# Fitting a minibinder to a Bacteroidota kinase

The surface this binder covers is mostly β-strand, with a few loop residues and a helix lysine. It mixes hydrophobic side chains with histidines, small polar groups and scattered charges. It belongs to 4-diphosphocytidyl-2-C-methyl-D-erythritol kinase from Bacteroidota, and the binder is a 93-residue minibinder. All structures and binding effects described here are computed, and none has been measured.

Target sequence: MIVFPNAKINLGLQVKAKRPDGFHDLETVFFPINCTDMLEAVRAEEFAFTTSGLPIDAASEHNLCIKAWNILAKDFSLSPVKMHLHKQIPMGAGLGGGSSDGAFTLLLINKLFKLELSEELLINYALQLGSDCPFFIQNKPVFATGRGEIMEPVEIPSMKGKKILLVNPALHISTREAFDQLELKGGSSDLRVVVKEPVERWRDGGMEGWRDGEMEGWRDGGMENDFEAGAIARFPEIAQIREELYKQGALYAAMTGTGSTVFGIFNEVPAGWEKHFPTHYRCMATTMA

Starting binder: MRKATVVEFDEENGVITLLVAFELDSGQQVSANLQLLPDGSVNGAFREDSEEPTDFTVIPAENVTMERLGENRFRVKAEVEGEPYEIEAEVED

Co-folded model of the target and the binder:
């Protein structure tokens, strides 16, 4: 049985108050994109997990596919599987590839063994894997709060028919480094309101919240990723990619997650757009999943 | 006009997952692990065919398309290692 774990981008990312448990509250719109890994499992006499494609940087104890398997196999006394993950989504790139692989392992095992687990139960299992994993169970545009696990569906009509270009400069930014470099505080745009505007207005902020002669939706900044400024200060290449995407005709461009991947939203894919970037950058064109 | 063996088929939420096995002109046994999305786009890869996938060796393929011909019939077109292939698959009831 095979599944295709897809990536995500963040349409805005706001770092909010620090929690008593040491994590920060976040607000973001998760948006699924059609850039995928491949994950296959078959019933077998002994458990095995193998990989191919792009290298996996995380240690095996951080492998969310193995963790997802172990949780379900224990709870349901499952017979062994052989599982193979073909990586095409760059690890640690702000695309959610590892979280998607883990969440899709839950979906795959649920179907392979005919467990008939509800979406609610699958989300609860996904939360044990990581705060981003629940998103991939629903796999639809959501406004996410908390650590990313509290999800509200959103409609984003302006993304219909859009193209998404991804540029990964092969620069590593750890979660710790991203928080240490956080320069922007107190942004308060309501991303649920911003994403309903035409994509070309996301760059200019929420100034369009002025209606009927009263300031109702006044917001500092538009759609911004709070990690982006600190990442650019360390790696100017991120800003250079964003500027180049705008030169190519992007309606909006930003860093996704903690980076270092930069995305651009387009009406059409520009011919030869990859040639404007160094050859060691990973460039991909995709669409909404 | 190759006919492929259907190994797996699933259809859920307008997404079609198809695993088919066939032989290249070289005699190499391959499988195509394919996902057809509602917008007509295709994800997946071609790999060495194996009944026990302990190693997933991807075979280079380009210009991959998949089209539904009927309720249980599909056509896959691809350039596999630079050579054109057209594959038909029928899912048995």
């Amino acid at each position: 049985m095979i599944v295709f774990p897809n990536a995500k981008i963040n349409l805005g990312l706001q770092v909010k108050a620090k929690r008593p448990d040491g994590f920060h509250d976040l607000e973001t719109v998760f948006f699924p994109i059609n850039c995928t890994d491949m994950l296959e499992a078959v019933r077998a006499e002994e458990f095995a997990f193998t990989t191919s494609g792009l290298p996996i940087d995380a240690a095996s104890e951080h492998n969310l596919c193995i963790k997802a398997w172990n949780i379900l196999a224990k709870d349901f006394s499952l017979s062994p599987v052989k599982m193979h993950l073909h990586k095409q989504i760059p690890m640690g790139a702000g695309l959610g590839g590892g979280s998607s692989d883990g969440a899709f392992t839950l979906l795959l095992i649920n179907k392979l063994f005919k467990l008939e687990l509800s979406e609610e139960l699958l989300i609860n299992y996904a939360l044990q894997l990581g705060s981003d994993c629940p998103f991939f169970i629903q796999n639809k545009p959501v406004f996410a709060t908390g650590r990313g696990e509290i999800m509200e569906p959103v409609e984003i009509p302006s993304m219909k028919g859009k193209k998404i270009l991804l540029v990964n400069p092969a620069l590593h930014i750890s979660t710790r480094e991203a928080f240490d470099q956080l320069e922007l505080k107190g942004g308060s745009s309501d991303l649920r309101v911003v994403v309903k505007e035409p994509v070309e207005r996301w760059r200019d902020g929420g100034m369009e919240g002025w209606r009927d002669g009263e300031m109702e939706g006044w917001r500092d900044g538009g759609m911004e990723n709070d990690f982006e400024a600190g990442a650019i200060a360390r790696f100017p290449e991120i800003a250079q990619i964003r500027e180049e995407l705008y030169k190519q005709g992007a309606l909006y461009a930003a860093m996704t997650g903690t980076g270092s991947t930069v995305f651009g939203i387009f009406n059409e894919v520009p011919a030869g757009w990859e040639k404007h970037f160094p050859t060691h950058y990973r460039c991909m064109a995709t669409t909404m999943a | 006009m190759r006919k492929a063996t259907v190994v797996e088929f699933d259809e859920e939420n307008g997404v079609i997952t198809l695993l088919v096995a066939f032989e290249l002109d070289s005699g190499q046994q391959v499988s195509a692990n394919l996902q057809l999305l509602p917008d007509g786009s295709v994800n997946g890869a071609f790999r060495e065919d194996s009944e026990e996938p302990t190693d997933f060796t991807v075979i280079p393929a380009e210009n991959v398309t998949m089209e539904r011909l009927g309720e249980n019939r599909f056509r896959v077109k691809a350039e596999v290692e630079g050579e054109p292939y057209e594959i038909e698959a029928e899912v048995e009831d």

The binder meets the target through its strands and the loop after its fourth strand. Each mutant is made from the best design so far, called the parent, and is compared with it. Changes are always to the binder.

1. R47→P together with E52→G gives a far poorer predicted binder. In the parent, R47 on the fourth strand forms a salt bridge with target E40, and E52 in the loop forms one with target K82. The mutant has neither charge and cannot be placed reliably on the target. Proline may also distort the strand, but the effects of the two changes cannot be separated.

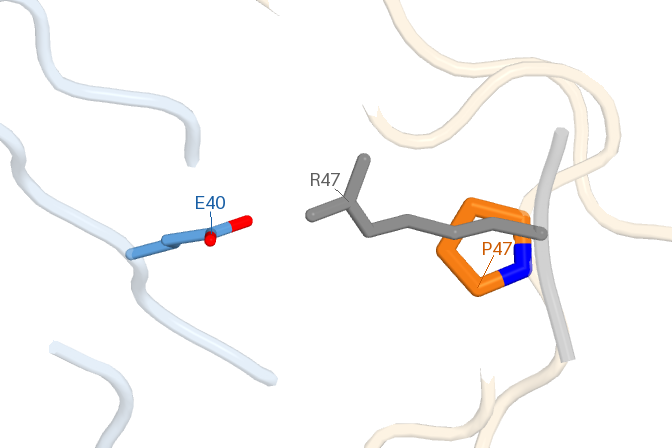
R47→P laid onto the parent's pose, with the old side chain gray, the new one orange and target E40 blue. Only one of the repeated predictions is pictured each time, with dashes for its possible hydrogen bonds; the text goes by what most predictions agree on, which may be fewer bonds.

2. N43→T reduces predicted binding. The asparagine, on the fourth strand, only grazes target F4, N34 and T36, yet with threonine no dependable binding arrangement emerges. Such light contacts do not explain the loss.

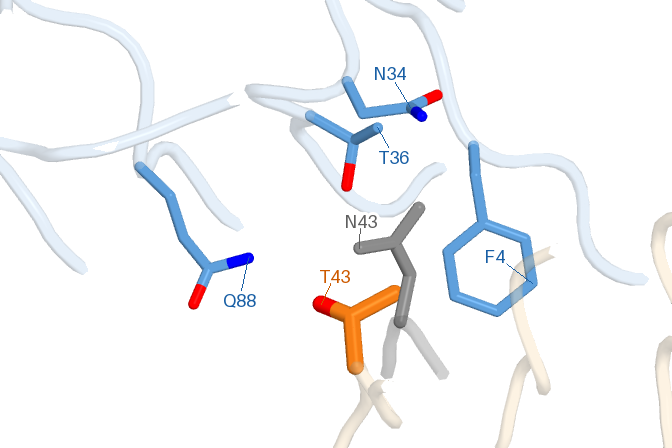
N43→T beside target F4, N34, T36 and Q88.

3. With F56→T, the modelled interaction gets weaker. This loop phenylalanine rests against target M38, H84 and H86, side chains that pair well with an aromatic ring. The mutant's placement is uncertain, plausibly because threonine is too small to cover that patch.

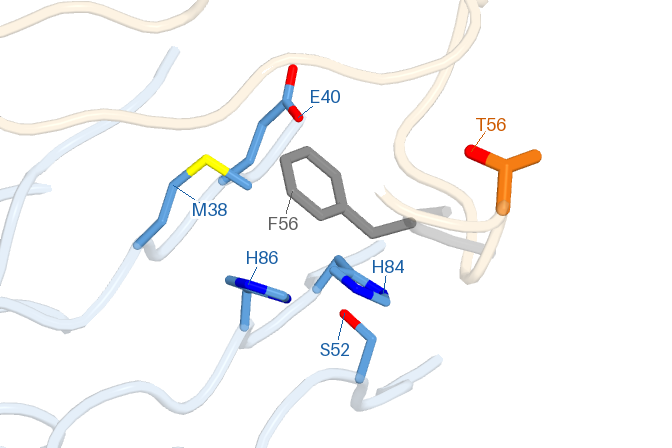
F56→T with target M38, E40, S52, H84 and H86.

4. F56→S ranks worse than the parent. Serine likewise removes the ring that lies against target M38, H84 and H86, and no convincing complex results. A small hydroxyl side chain seems a poor substitute for a broad, flat one.

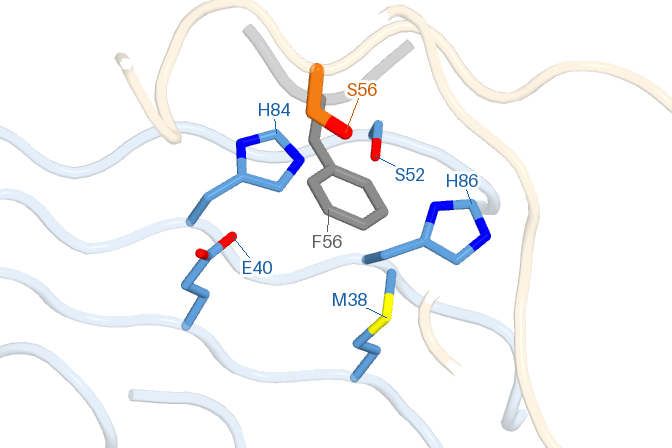
F56→S with target M38, E40, S52, H84 and H86.

5. E52→D improves predicted binding, and this mutant becomes the parent. The shorter acid gives up the salt bridge to target K82 and has no consistent partner. Elsewhere, binder T54 gains contact with target V42 and binder F56 with target K82, while binder E8 and P53 lose their packing against target M1 and V42, respectively. The loop may settle more comfortably, though the contacts offer no clear cause.

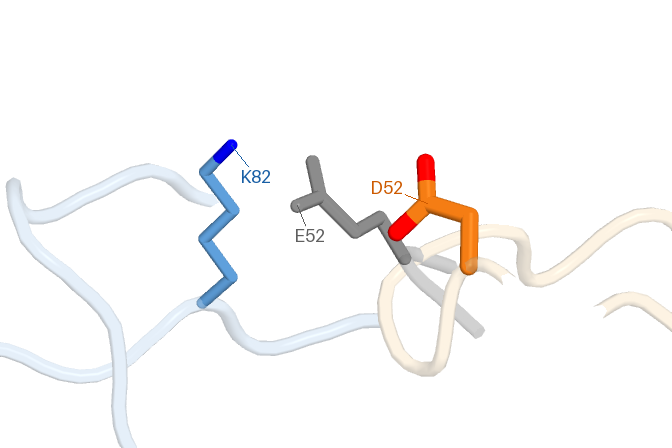
E52→D near target K82.

6. F56→D is predicted to be very harmful. In this parent the ring lies against target E40, V42, K82 and H84, and with aspartate the binder finds no trustworthy position. Losing the ring probably hurts as it does with threonine and serine, and a negative charge near target E40 may add repulsion.

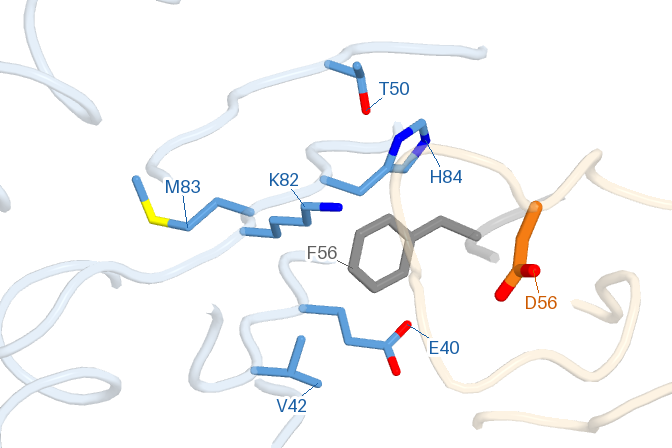
F56→D among target E40, V42, K82 and H84.

7. S41→D with F56→Y makes a better predicted binder, and both changes are carried forward. On the fourth strand, S41 hydrogen-bonds to target N34, whereas D41 only brushes target T287. The binder shifts, and the loop's ring trades target E40, V42 and K82 for M38 and S52 while keeping H84. Binder E8 gains packing against target M1 and a hydrogen bond to the target's I2 backbone, and binder N33 bonds to target E40, although binder T54 and V58 lose some packing. Tyrosine preserves the aromatic ring, but neither change can be credited alone.

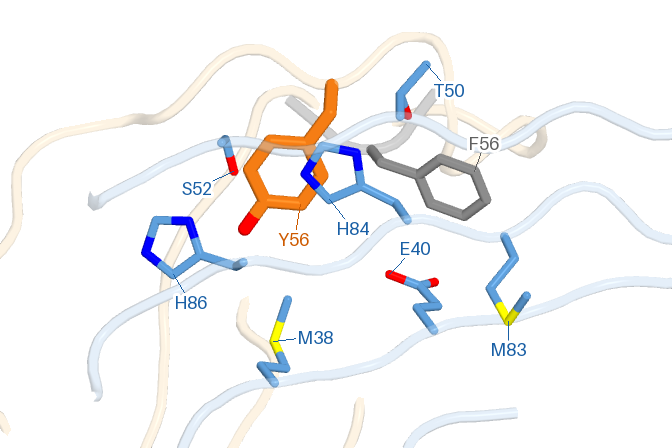
F56→Y with target M38, E40, S52, H84 and H86.

8. T54→S weakens the modelled interaction. The loop threonine fits against target A48, T50 and K82, while serine reaches only T50. Binder P53 picks up target K82, but binder Y56 loses target S52. Threonine's extra methyl group appears to fill space that serine leaves empty.

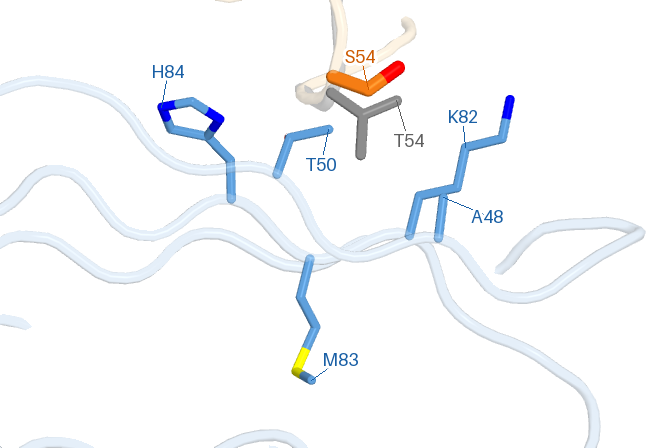
T54→S beside target A48, T50, K82, M83 and H84.

9. L19→A is predicted to be helpful and joins the parent. The leucine, on the second strand, makes glancing contact with target E40, and the alanine is just as lightly in touch with target I2. Less bulk might let the surfaces settle together, but the contacts do not establish a reason.

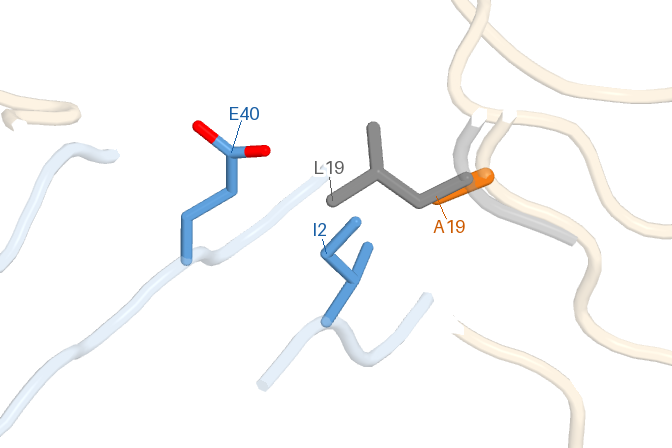
L19→A with target I2 and E40.

10. The modelled interaction gets stronger with G44→S, which is kept. Both residues only skim target F4 and Q88, so the differences lie nearby. Binder T17 now packs against target I2, and binder N43 against target F4. N43 also exchanges its hydrogen bond to the backbone of target N34 for another to that residue, while binder D39 loses its bond to target T287. Serine is less flexible than glycine and may steady the fourth strand.

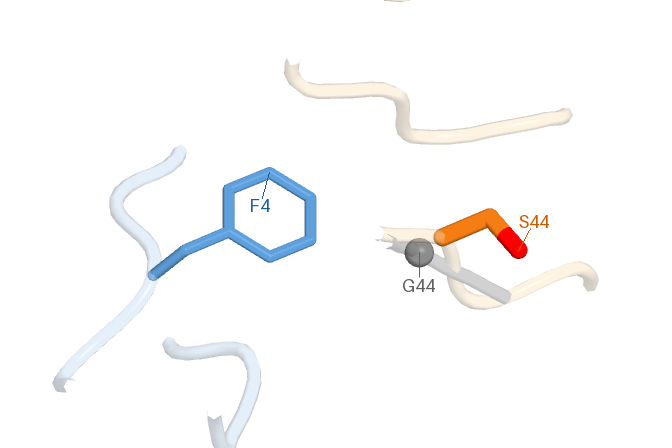
G44→S next to target F4.

11. P53→Q ranks far worse. The loop proline sits against target E40 and V42, and glutamine keeps the V42 contact and even hydrogen-bonds to E40. However, packing is lost between binder N33 and target M38, binder D52 and target K82, and binder T54 and target A48. Proline's rigid ring probably holds the loop in a shape worth more than the new bond.

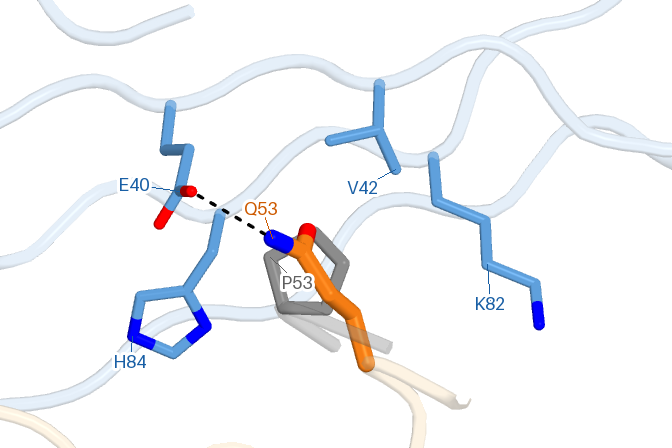
P53→Q with target E40, V42, K82 and H84.

12. L18→A leaves predicted binding essentially unchanged, so the parent stays. Leucine and alanine at this second-strand position both have only marginal contact with target I2, suggesting that the larger side chain adds little to the interface.

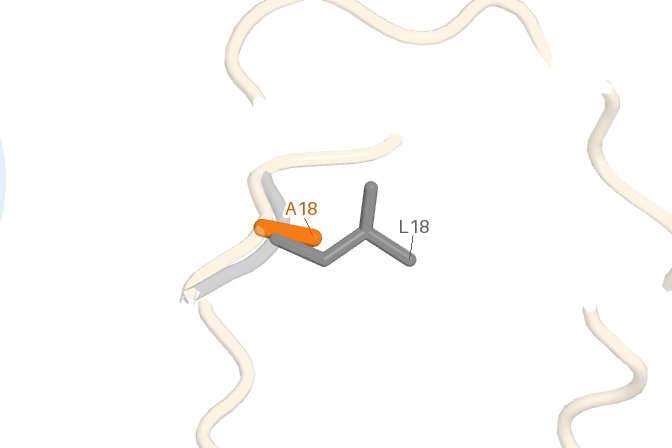
L18→A, with no target residue close enough to be drawn.

13. Combining S44→A and T54→D greatly reduces predicted binding. Alanine retains a faint contact with target F4 but not Q88. In the parent, T54 nestles among target A48, T50, K82 and M83, whereas aspartate keeps only K82, with which it forms a salt bridge. Binder D52 stops packing against that lysine, and binder N33 and A45 lose links to target E40 and H86, respectively. The new charge pair may not repay the lost packing, though either change could contribute.

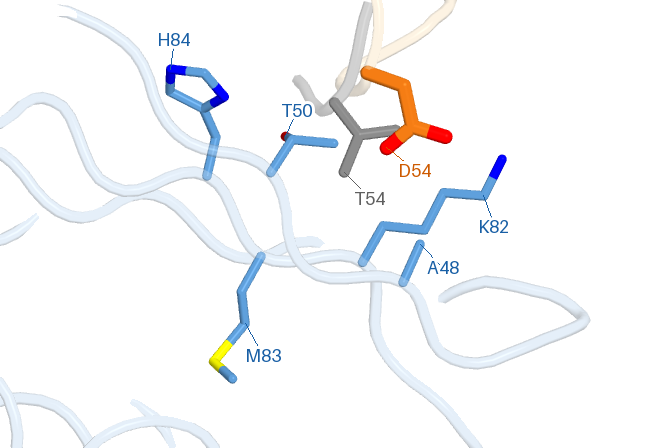
T54→D among target A48, T50, K82, M83 and H84.

14. The mutant carrying D39→T and T54→H is a much poorer predicted binder. Loop residue 39 loses its slight contact with target T287. Histidine still meets target A48 and T50 but not K82 or M83, and binder N33 and A45 again lose contacts. A bulky ring may fit badly in threonine's place, although the change at 39 could share the blame.

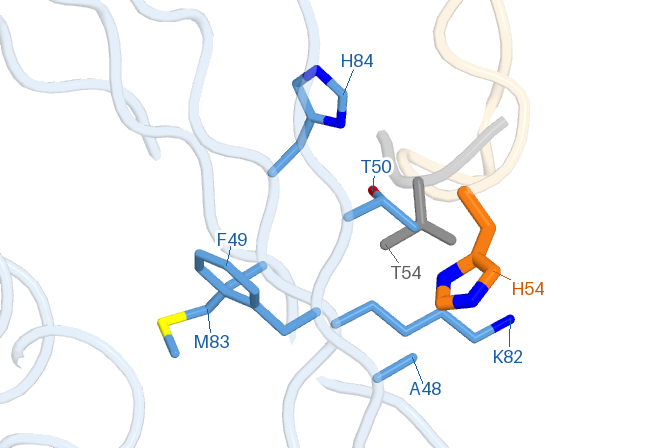
T54→H among target A48, F49, T50, K82, M83 and H84.

15. D10→V is predicted to be harmless but brings no gain and is not kept. Valine removes a salt bridge between the first strand and target K111. Meanwhile, binder D39 regains its hydrogen bond to target T287, and binder N43 switches back to the backbone of target N34. The bridge may be dispensable because binder E12 also pairs with that lysine.

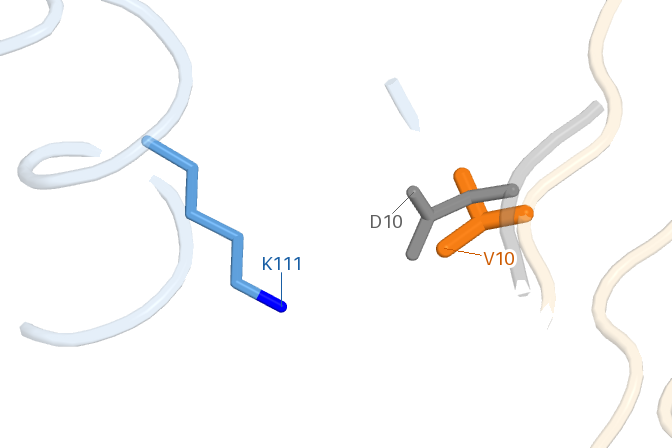
D10→V near target K111.

16. D10→N ranks about level with the parent, which is retained. Asparagine resembles aspartate in shape but is neutral, and the salt bridge to target K111 fades to a light touch. As with valine, the charge here seems to matter little.

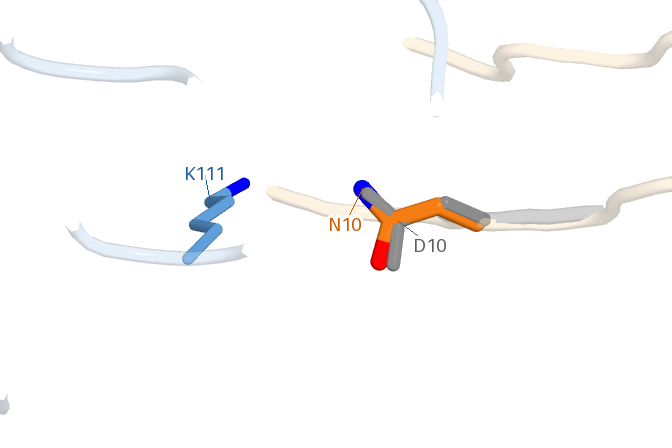
D10→N near target K111.

17. E8→K plus Q35→M weakens the modelled interaction. On the third strand, methionine lies against target F4 as glutamine does. On the first, lysine still touches target M1 but lacks glutamate's hydrogen bonds to the backbone of target M1 and I2. Binder N33 also loses its bond to target E40, and binder T54 its contact with target M83. Reversing the charge beside the target's amino terminus is a plausible cause, but it is not tested alone.

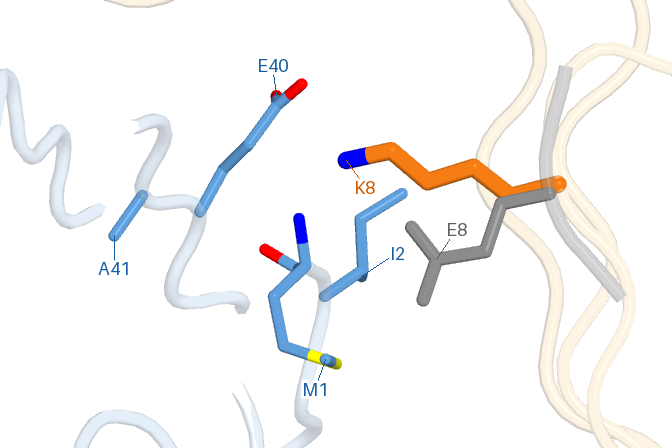
E8→K with target M1, I2, E40 and A41.

The best design overall is mutant 10, which carries L19→A, S41→D, G44→S, E52→D and F56→Y. It ranks far better than the start, and its interface is predicted with confidence. In this model, binder D52 does form a salt bridge with target K82, and binder D41 hydrogen-bonds to target T287, although neither interaction appears when those changes are first made.

Final binder: MRKATVVEFDEENGVITLAVAFELDSGQQVSANLQLLPDGDVNSAFREDSEDPTDYTVIPAENVTMERLGENRFRVKAEVEGEPYEIEAEVED

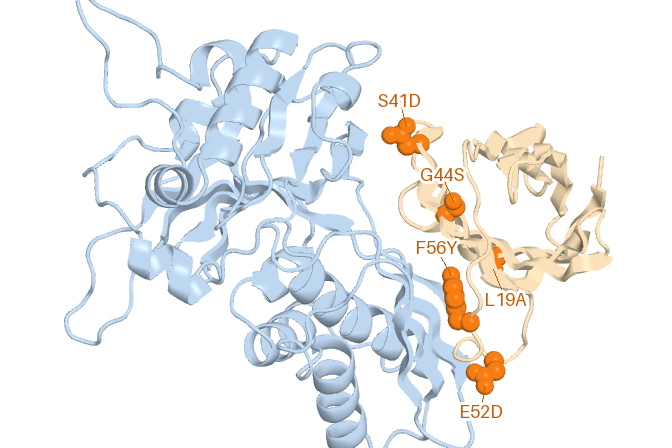
The whole final complex, with the target pale blue, the binder pale orange and the side chains that differ from the start as orange spheres.

The predictions for this target most clearly favor a closely fitting binder loop. That means an aromatic ring at 56 against target M38, H84 and H86, threonine at 54 among target A48, T50, K82 and M83, and proline at 53 against target E40 and V42. At binder position 52, aspartate is preferred to glutamate.

Along the binder's strands, they favor asparagine at 43 by target F4 and N34, serine over glycine at 44, and alanine over leucine at 19. Glutamate at 8, bonding to the target's amino-terminal backbone, and arginine at 47, pairing with target E40, also look worth keeping, though that evidence comes from double changes. Binder positions 10 and 18 tolerate the substitutions tried.

The predictions argue against small polar or acidic residues at binder position 56, against trimming the threonine at 54 or replacing the proline at 53 with glutamine, and, less certainly, against charge or bulk at 54. In this loop, they favor keeping the surrounding packing intact over adding a hydrogen bond or salt bridge at its expense.